The target, a bacterial 5-hydroxyisourate hydrolase: MRRTTRSFLLVLVGSIGVWEAAGHSAESEGKPVATSQLSTHVLNTTTGKPAAGVLVVLHRQAGQDWDELKRAETDGRGRVSDLSVPEKALPAGTYRFVFETGKYFESQGTSTFFPRVEIIFVIEKTDEHYHVPLLISPYGYSTYRGS

The starting design, a 93-residue minibinder: SEEEEREILKDGIRKLIGLVDAEENYEVDDILAVLRFFKANGRALFGGVDTSDVAKVLSSIIKDAEKLKKKEPGKVVKERIKERLKSYLKELD

Computed backbone of the complex, before any changes:
């Protein structure tokens, strides 16, 4: 499984050094890697392991409210790989992830200060990949736009 | 005690290695974000003990990885980070 490249994408390199990662500047066709437009990865920093079984809910802003688009649980690697809406790219707009981290910690027998974590972010270009990971502990969390 | 504190530090480093390992489909920058999180939150993540040496080691690892990523695939950079963390873990023995 991999990567992009993009940062690189695929088989691309050169001055940009991204993706396409693979080292040709000529157009080469590599096997397609399924790439979602939007992904997340939840890591439990107090156990040192991915956080499996975290319910993640994706919303899009609709006026003063939020429309739920999709929900899924993180897998054994702490990932949700299928956050795209089927058949359509997510349009530009404001989105929110809701991570039900309180229920996750409760299932682990651990109290947490945070009943859940909500991350609001903007998609401006609909042809980019957005990776929004979450690092959690019972007492703190961190997010950032990853690669 | 110093022995107790050392074990706490080793446990935190083991957790950090596990999180680096979990970045299977990584870009180096995502791995570096984990390292920076541990550096910035060291006291909390290392059980309240003094983490000044850990912070120095993590800074050195981050700096080396920033250089290495310009000329090596991410898989190589990830393994070098793990090697450096494992080496530090042994120094704490």
């Amino acid at each position: 499984m991999r990567r992009t490249t993009r940062s690189f994408l695929l088989v691309l390199v050169g001055s940009i050094g991204v993706w396409e990662a693979a080292g040709h500047s000529a157009e080469s066709e590599g096997k397609p890697v399924a790439t979602s437009q939007l992904s997340t990865h939840v890591l439990n920093t107090t156990t040192g392991k991915p956080a499996a079984g975290v319910l993640v809910v994706l919303h899009r802003q609709a006026g003063q409210d939020w429309d739920e688009l999709k929900r899924a649980e993180t897998d054994g690697r702490g990932r949700v790989s299928d956050l795209s809406v089927p058949e359509k790219a997510l349009p530009a707009g404001t989105y929110r992830f809701v991570f039900e981290t309180g229920k996750y910690f409760e299932s682990q027998g651990t109290s947490t200060f945070f009943p859940r974590v909500e991350i609001i972010f903007v998609i401006e270009k609909t042809d980019e990949h957005y990776h929004v990971p979450l690092l959690i502990s019972p007492y703190g969390y961190s997010t950032y736009r990853g690669s | 005690s110093e022995e107790e504190e050392r074990e706490i530090l080793k446990d935190g480093i083991r957790k950090l290695i596990g999180l680096v390992d979990a970045e299977e489909n990584y870009e180096v920058d995502d791995i570096l974000a984990v390292l920076r999180f541990f550096k910035a939150n060291g006291r909390a993540l290392f059980g309240g003990v003094d983490t000044s040496d850990v912070a120095k080691v993590l800074s050195s690892i981050i700096k080396d990885a920033e250089k290495l990523k310009k000329k090596e695939p991410g898989k190589v950079v990830k393994e070098r980070i793990k090697e450096r963390l494992k080496s530090y873990l042994k120094e704490l023995d």

The site centred on the target's stretch from L43 to P50, including the loop T45 to T47, and on a neighbouring patch around L135, S142 and Y144. Helix 1 of the binder met the first stretch through K15, L19 and A22. Helix 2 presented A33 and F37 to the patch and D30 to the target's terminal S147, while E24, in the binder's connecting loop, formed a salt bridge with target R77. All structures and binding effects described here were computed, and none was measured. Each mutant was made from the baseline, the best design at that point, and compared with it.

K15L replaced a helix 1 lysine that lay against target T46, T47 and G48 and hydrogen-bonded to the T46 backbone. The mutant was annotated as lowering predicted affinity. It could not be placed reliably on the target, so its contacts were unknown. A leucine side chain cannot donate a hydrogen bond, and losing that link to the loop was a plausible cause.

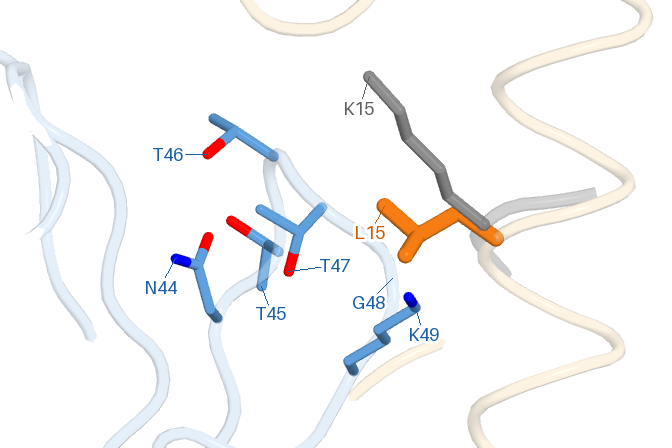
K15L laid onto the baseline pose by target N44 to K49, with the old side chain gray, the new one orange and target residues blue. Here and below, any dashes link polar atoms that lie close in one sampled model; some don't hold up in repeat predictions, and the text doesn't count them.

F37A removed a helix 2 ring that rested on target T45, L135, Y141 and S142. With this mutation in the binder, predicted affinity roughly held, and the baseline was kept. The alanine only grazed L135 and S142. Despite its broad contact, the phenylalanine apparently contributed little net binding in this design.

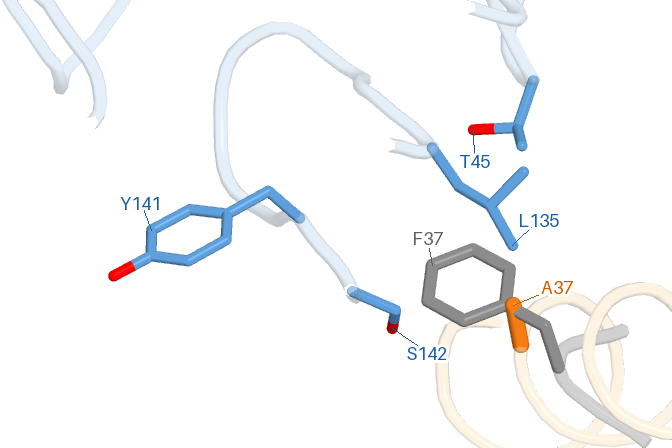
F37A beside target T45, L135, Y141 and S142.

K15M put methionine in place of the lysine that ran along target T46 to G48. When it came to modelled binding, this mutant got worse. No dependable bound arrangement emerged. Methionine keeps much of lysine's length and flexibility, which suggested that the missing feature was the charged amino group.

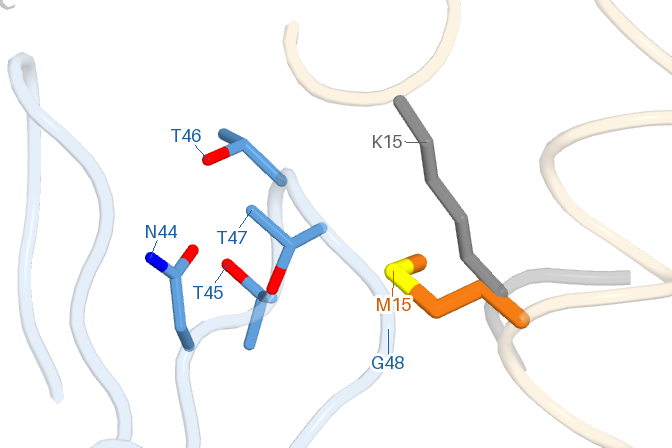
K15M overlaid on the baseline pose, with target N44 to G48.

A33L enlarged a small helix 2 residue that sat against target Y144. Making this mutation sent predicted binding down. The mutant's position on the target was uncertain, leaving no contacts to explain the result. The branched side chain may have fitted poorly beside Y144, even though both are largely nonpolar.

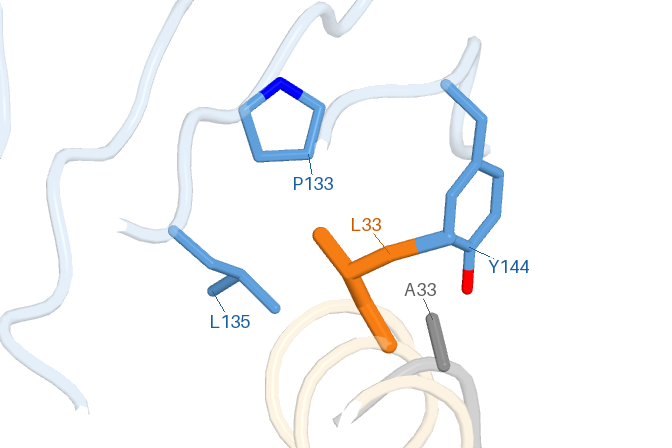
A33L near target P133, L135 and Y144.

K15S exchanged the lysine bonded to the target's T46 backbone for a short polar residue. Computed affinity turned out lower, and the complex was not modelled with confidence. Serine can donate a hydrogen bond, but it was probably too short to reach the same backbone or to cover the loop as lysine had.

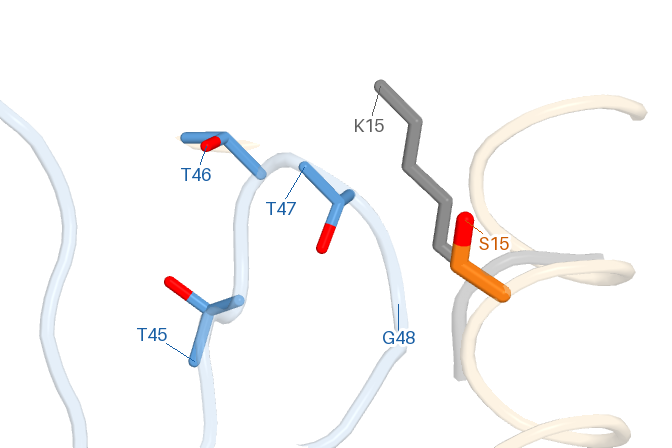
K15S set on the baseline pose, next to target T45 to G48.

G18L added a side chain where helix 1 had only brushed target G48. The predicted verdict was a loss. There was no trustworthy pose to inspect, but two facing glycines let backbones approach closely, and a leucine between them could have held the helix away from the target.

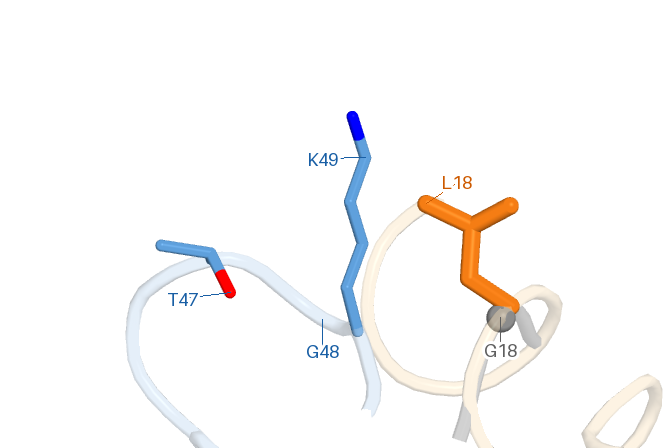
G18L superimposed on the baseline pose, opposite target T47, G48 and K49.

K15F placed an aromatic ring where lysine had contacted target T46, T47 and G48. The prediction marked this mutant as affinity-lowering and gave it no settled placement. Phenylalanine offers ample surface but no hydrogen-bond donor, so extra bulk seemed unable to replace lysine's polar contact.

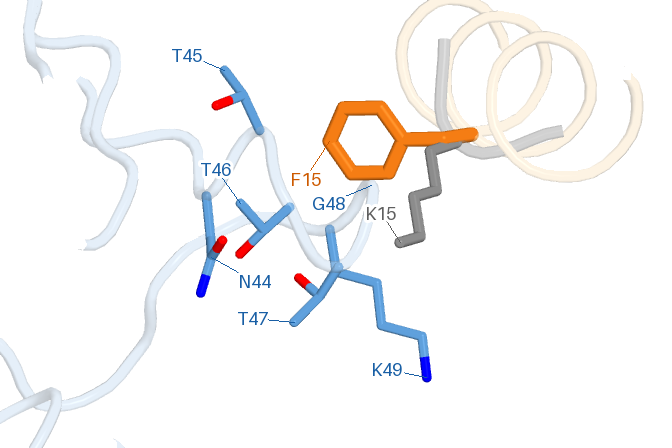
K15F laid onto the baseline pose, along target N44 to K49.

A33Y swapped the alanine next to target Y144 for tyrosine. Once it was in the binder, predicted affinity rose, and the mutant became the baseline. Y33 lay against target L135 and Y144 and hydrogen-bonded to S142, probably helping by covering nonpolar surface while satisfying a polar group at its edge. Elsewhere, binder E23 gained contact with target L43 and binder Y26 with target R79, while binder F38 and L45 eased away from target T45.

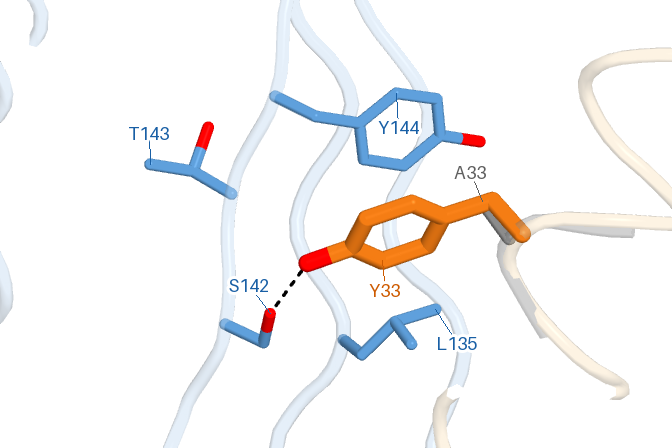
A33Y among target L135, S142, T143 and Y144.

F38T, made on the A33Y baseline, changed a helix 2 phenylalanine that now only skimmed target T45. Here modelled binding got much worse, with no reliable pose. So light a contact did not explain so large a drop. The ring may have supported the binder's own fold, and threonine is also less favorable in a helix.

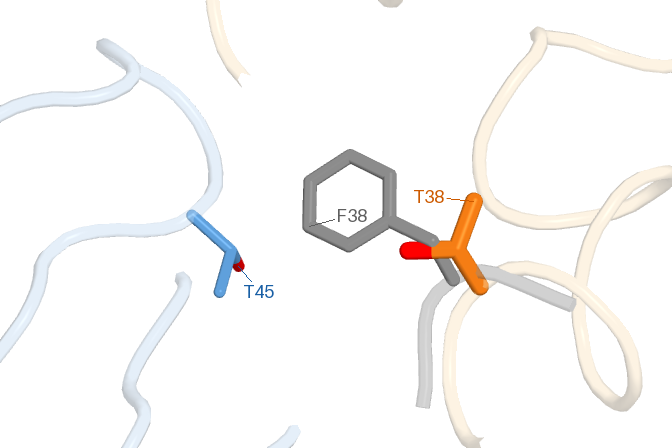
F38T overlaid on the baseline pose, beside target T45.

Y33E substituted glutamate for the tyrosine that touched target L135 and Y144 and bonded to S142. With this mutation made, expected binding went down sharply. The binder could not be positioned with any certainty. The likely costs were the lost ring and a negative charge brought up against a largely nonpolar surface.

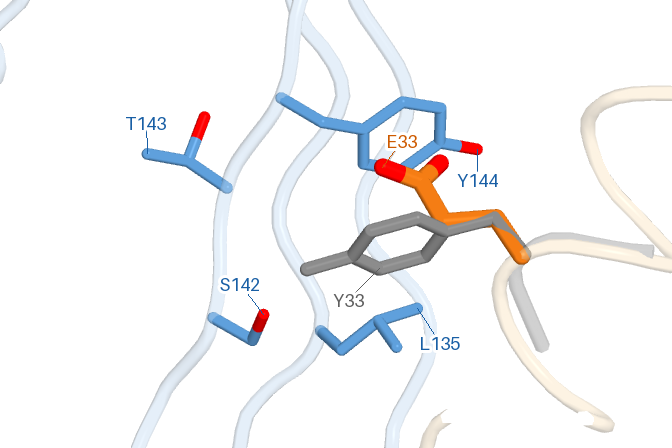
Y33E set on the baseline pose, with target L135, S142, T143 and Y144.

D30Y replaced a helix 2 aspartate that hydrogen-bonded to target Y144 and to the backbone of S147, against which it also rested. Predicted affinity came out far lower, and the bound geometry was unresolved. A compact carboxylate can accept hydrogen bonds from several directions, whereas tyrosine probably could not reproduce them and may have crowded the end of the target chain.

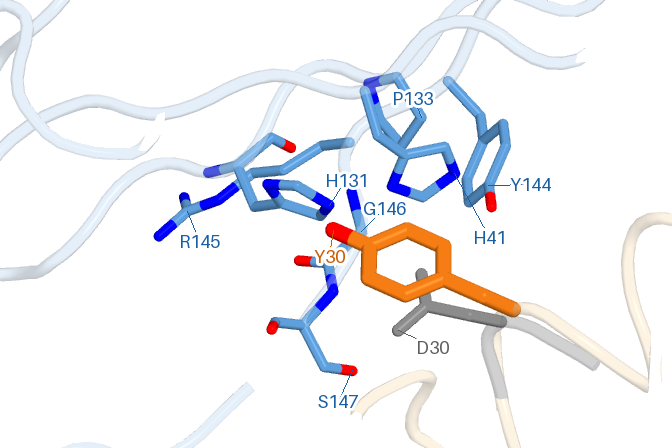
D30Y laid onto the baseline pose, near target H41, H131, P133 and Y144 to S147.

G18K put a long, charged residue at the glycine that lightly met target G48. The computed verdict was a large loss, without a credible pose. Since both leucine and lysine had fared badly here, lack of room seemed a better explanation than the polarity of the side chain.

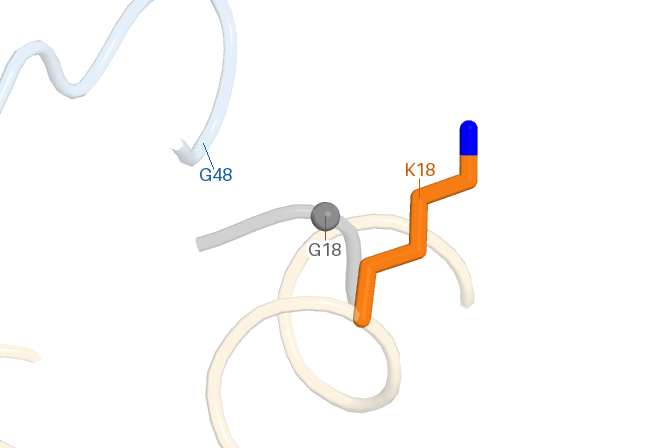
G18K opposite target G48.

L19S shortened a helix 1 leucine nestled among target L43, T45, G48 and K49. This mutant was classed as reducing predicted affinity. The binder shifted, with S19 still touching L43 and its backbone hydrogen-bonding to that of G48. Binder E23 gained a hydrogen bond to target H41 and binder F38 regained target T45, but binder K15 lost target G48. The new contacts apparently did not repay the loss of leucine's nonpolar packing.

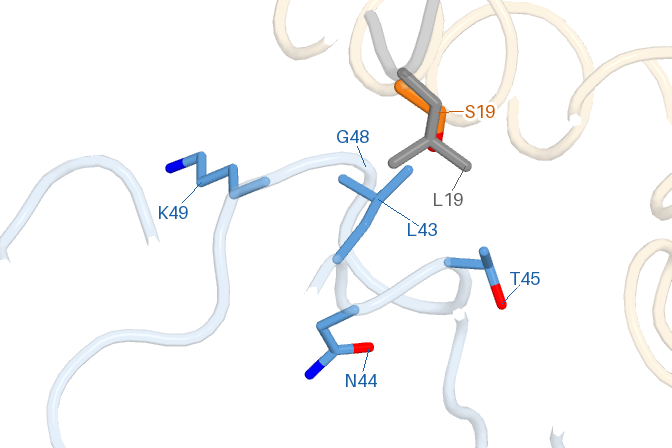
L19S with target L43, N44, T45, G48 and K49.

Y33F removed just the hydroxyl from the tyrosine that bonded to target S142 and lay on L135 and Y144. When it went into the binder, predicted affinity fell steeply, and no pose could be trusted. This pointed to the hydroxyl, and presumably its bond to S142, as central to tyrosine's advantage. Taken with leucine and glutamate, it suggested that neither bulk nor polarity was enough alone.

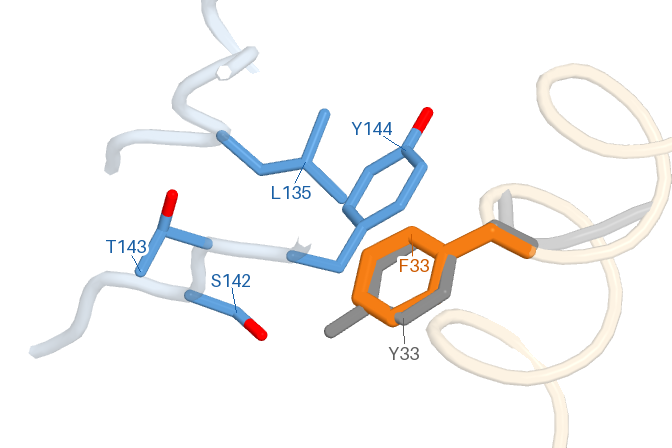
Y33F beside target L135, S142, T143 and Y144.

V34Q altered a helix 2 valine in slight contact with target L43 and L135. For this mutant, computed binding got far worse. Its placement was too doubtful to read contacts from. A longer, polar side chain may have been hard to accommodate near those leucines, whose side chains offer an amide no hydrogen-bond partner.

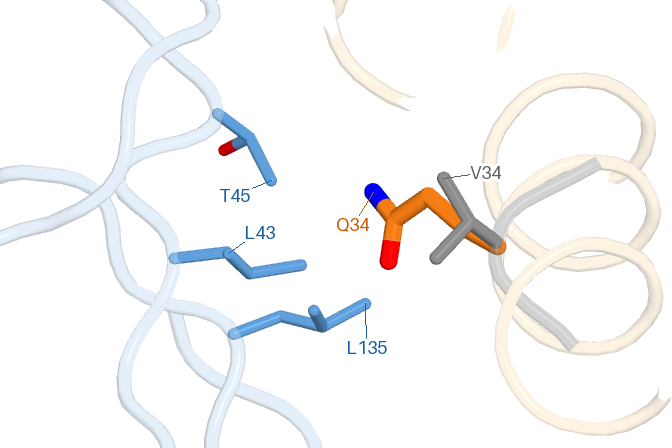
V34Q superimposed on the baseline pose, by target L43, T45 and L135.

F37Y added a hydroxyl to the ring lying against target T45, L135 and S142. Making it sent predicted binding up strongly, and it joined A33Y in the baseline. Y37 touched the same residues, while binder Y33 gained a hydrogen bond to the target's T143 backbone and binder F38 settled onto target T45. The new hydroxyl showed no hydrogen bond to the target, so the contacts explained the gain only in part. It may have suited this partly polar surface and seated helix 2 better, where the plain ring had earlier done no more than alanine.

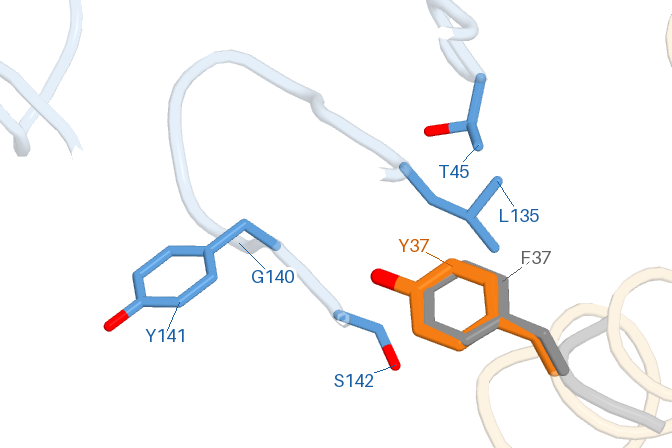
F37Y among target T45, L135, G140, Y141 and S142.

L19R, made on the A33Y/F37Y baseline, put arginine at the leucine surrounded by target L43, T45, G48 and K49. Modelled affinity turned out far lower, with no well-defined complex. Arginine would have brought bulk and positive charge into a snug spot near K49. Like the serine result, this suggested a need for a nonpolar side chain of moderate size.

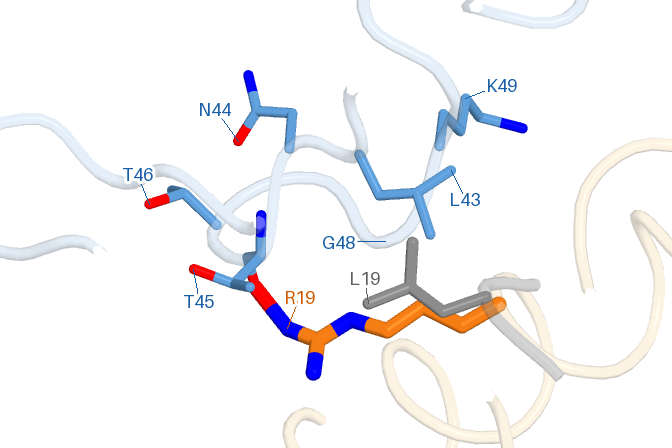
L19R facing target L43 to T46, G48 and K49.

E23H changed a binder loop glutamate that hydrogen-bonded to target H41 and leaned on L43. The predicted verdict was a large gain, and the mutation was carried into the baseline. H23 itself made only glancing contact with target H41, L43 and R79, but its surroundings rearranged. Binder E27 formed a salt bridge with target R79, binder D30 closed against target Y144, and binder Y26 left target H41 and H131 for K31. Binder A22 lost a backbone hydrogen bond to R79. The benefit was probably indirect, perhaps because removing one acid let this acidic loop settle differently.

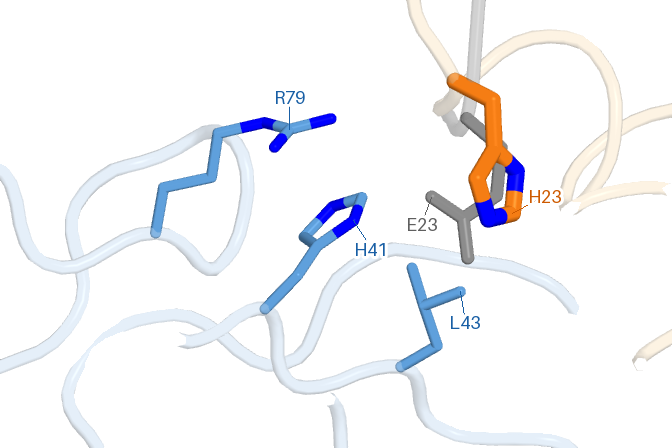
E23H with the previous binder laid onto the new pose, near target H41, L43 and R79.

E24D shortened the loop glutamate that formed a salt bridge with target R77. The mutant was annotated as roughly preserving predicted affinity, and it was not carried forward. D24 paired with both R77 and R79 of the target. Either acid seemed adequate, and the added pairing may have mattered little because binder E27 already engaged R79 in the baseline.

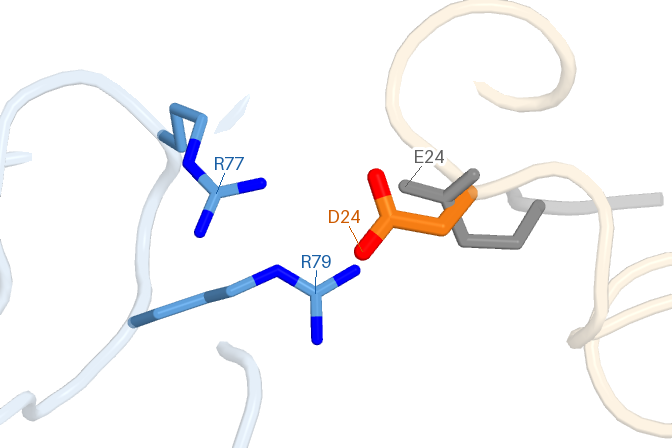
E24D beside target R77 and R79.

The best design overall was A33Y/F37Y/E23H, which had a confidently modelled interface and was predicted to bind far better than the start: SEEEEREILKDGIRKLIGLVDAHENYEVDDILYVLRYFKANGRALFGGVDTSDVAKVLSSIIKDAEKLKKKEPGKVVKERIKERLKSYLKELD

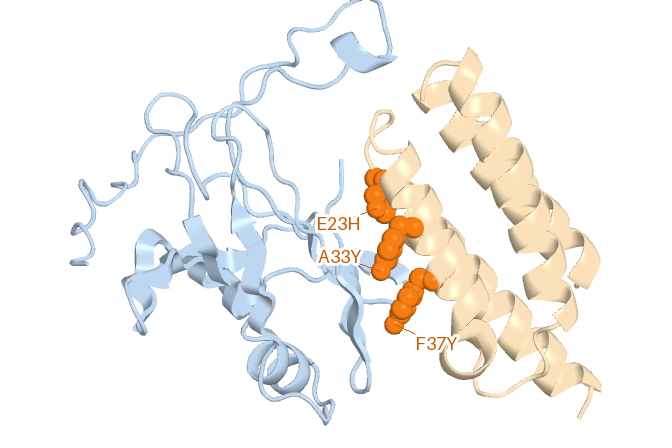
The whole final complex, with the target pale blue, the binder pale orange and the side chains that differ from the start as orange spheres.

Against the target's L43 to P50 stretch, the predictions favored a close-fitting helix 1. That meant lysine at binder position 15 to reach the T46 backbone, glycine at 18 opposite G48, and leucine at 19 against L43 and T45. On helix 2 they favored aspartate at 30 for hydrogen bonds to target Y144 and S147, and tyrosines at 33 and 37 over target L135 and S142, with phenylalanine a much poorer choice at either. Binder V34 and F38 were worth keeping even when their contacts looked slight. In the binder's loop, histidine was preferred to glutamate at 23, and acids at 24 and 27 faced target R77 and R79, with either acid serving at 24.

The changes to avoid, by these predictions, were uncharged replacements at binder position 15, large side chains at 18 or 30, polar or charged ones at 19 or 34, threonine at 38, and substitutes at 33 that lacked tyrosine's combination of ring and hydroxyl.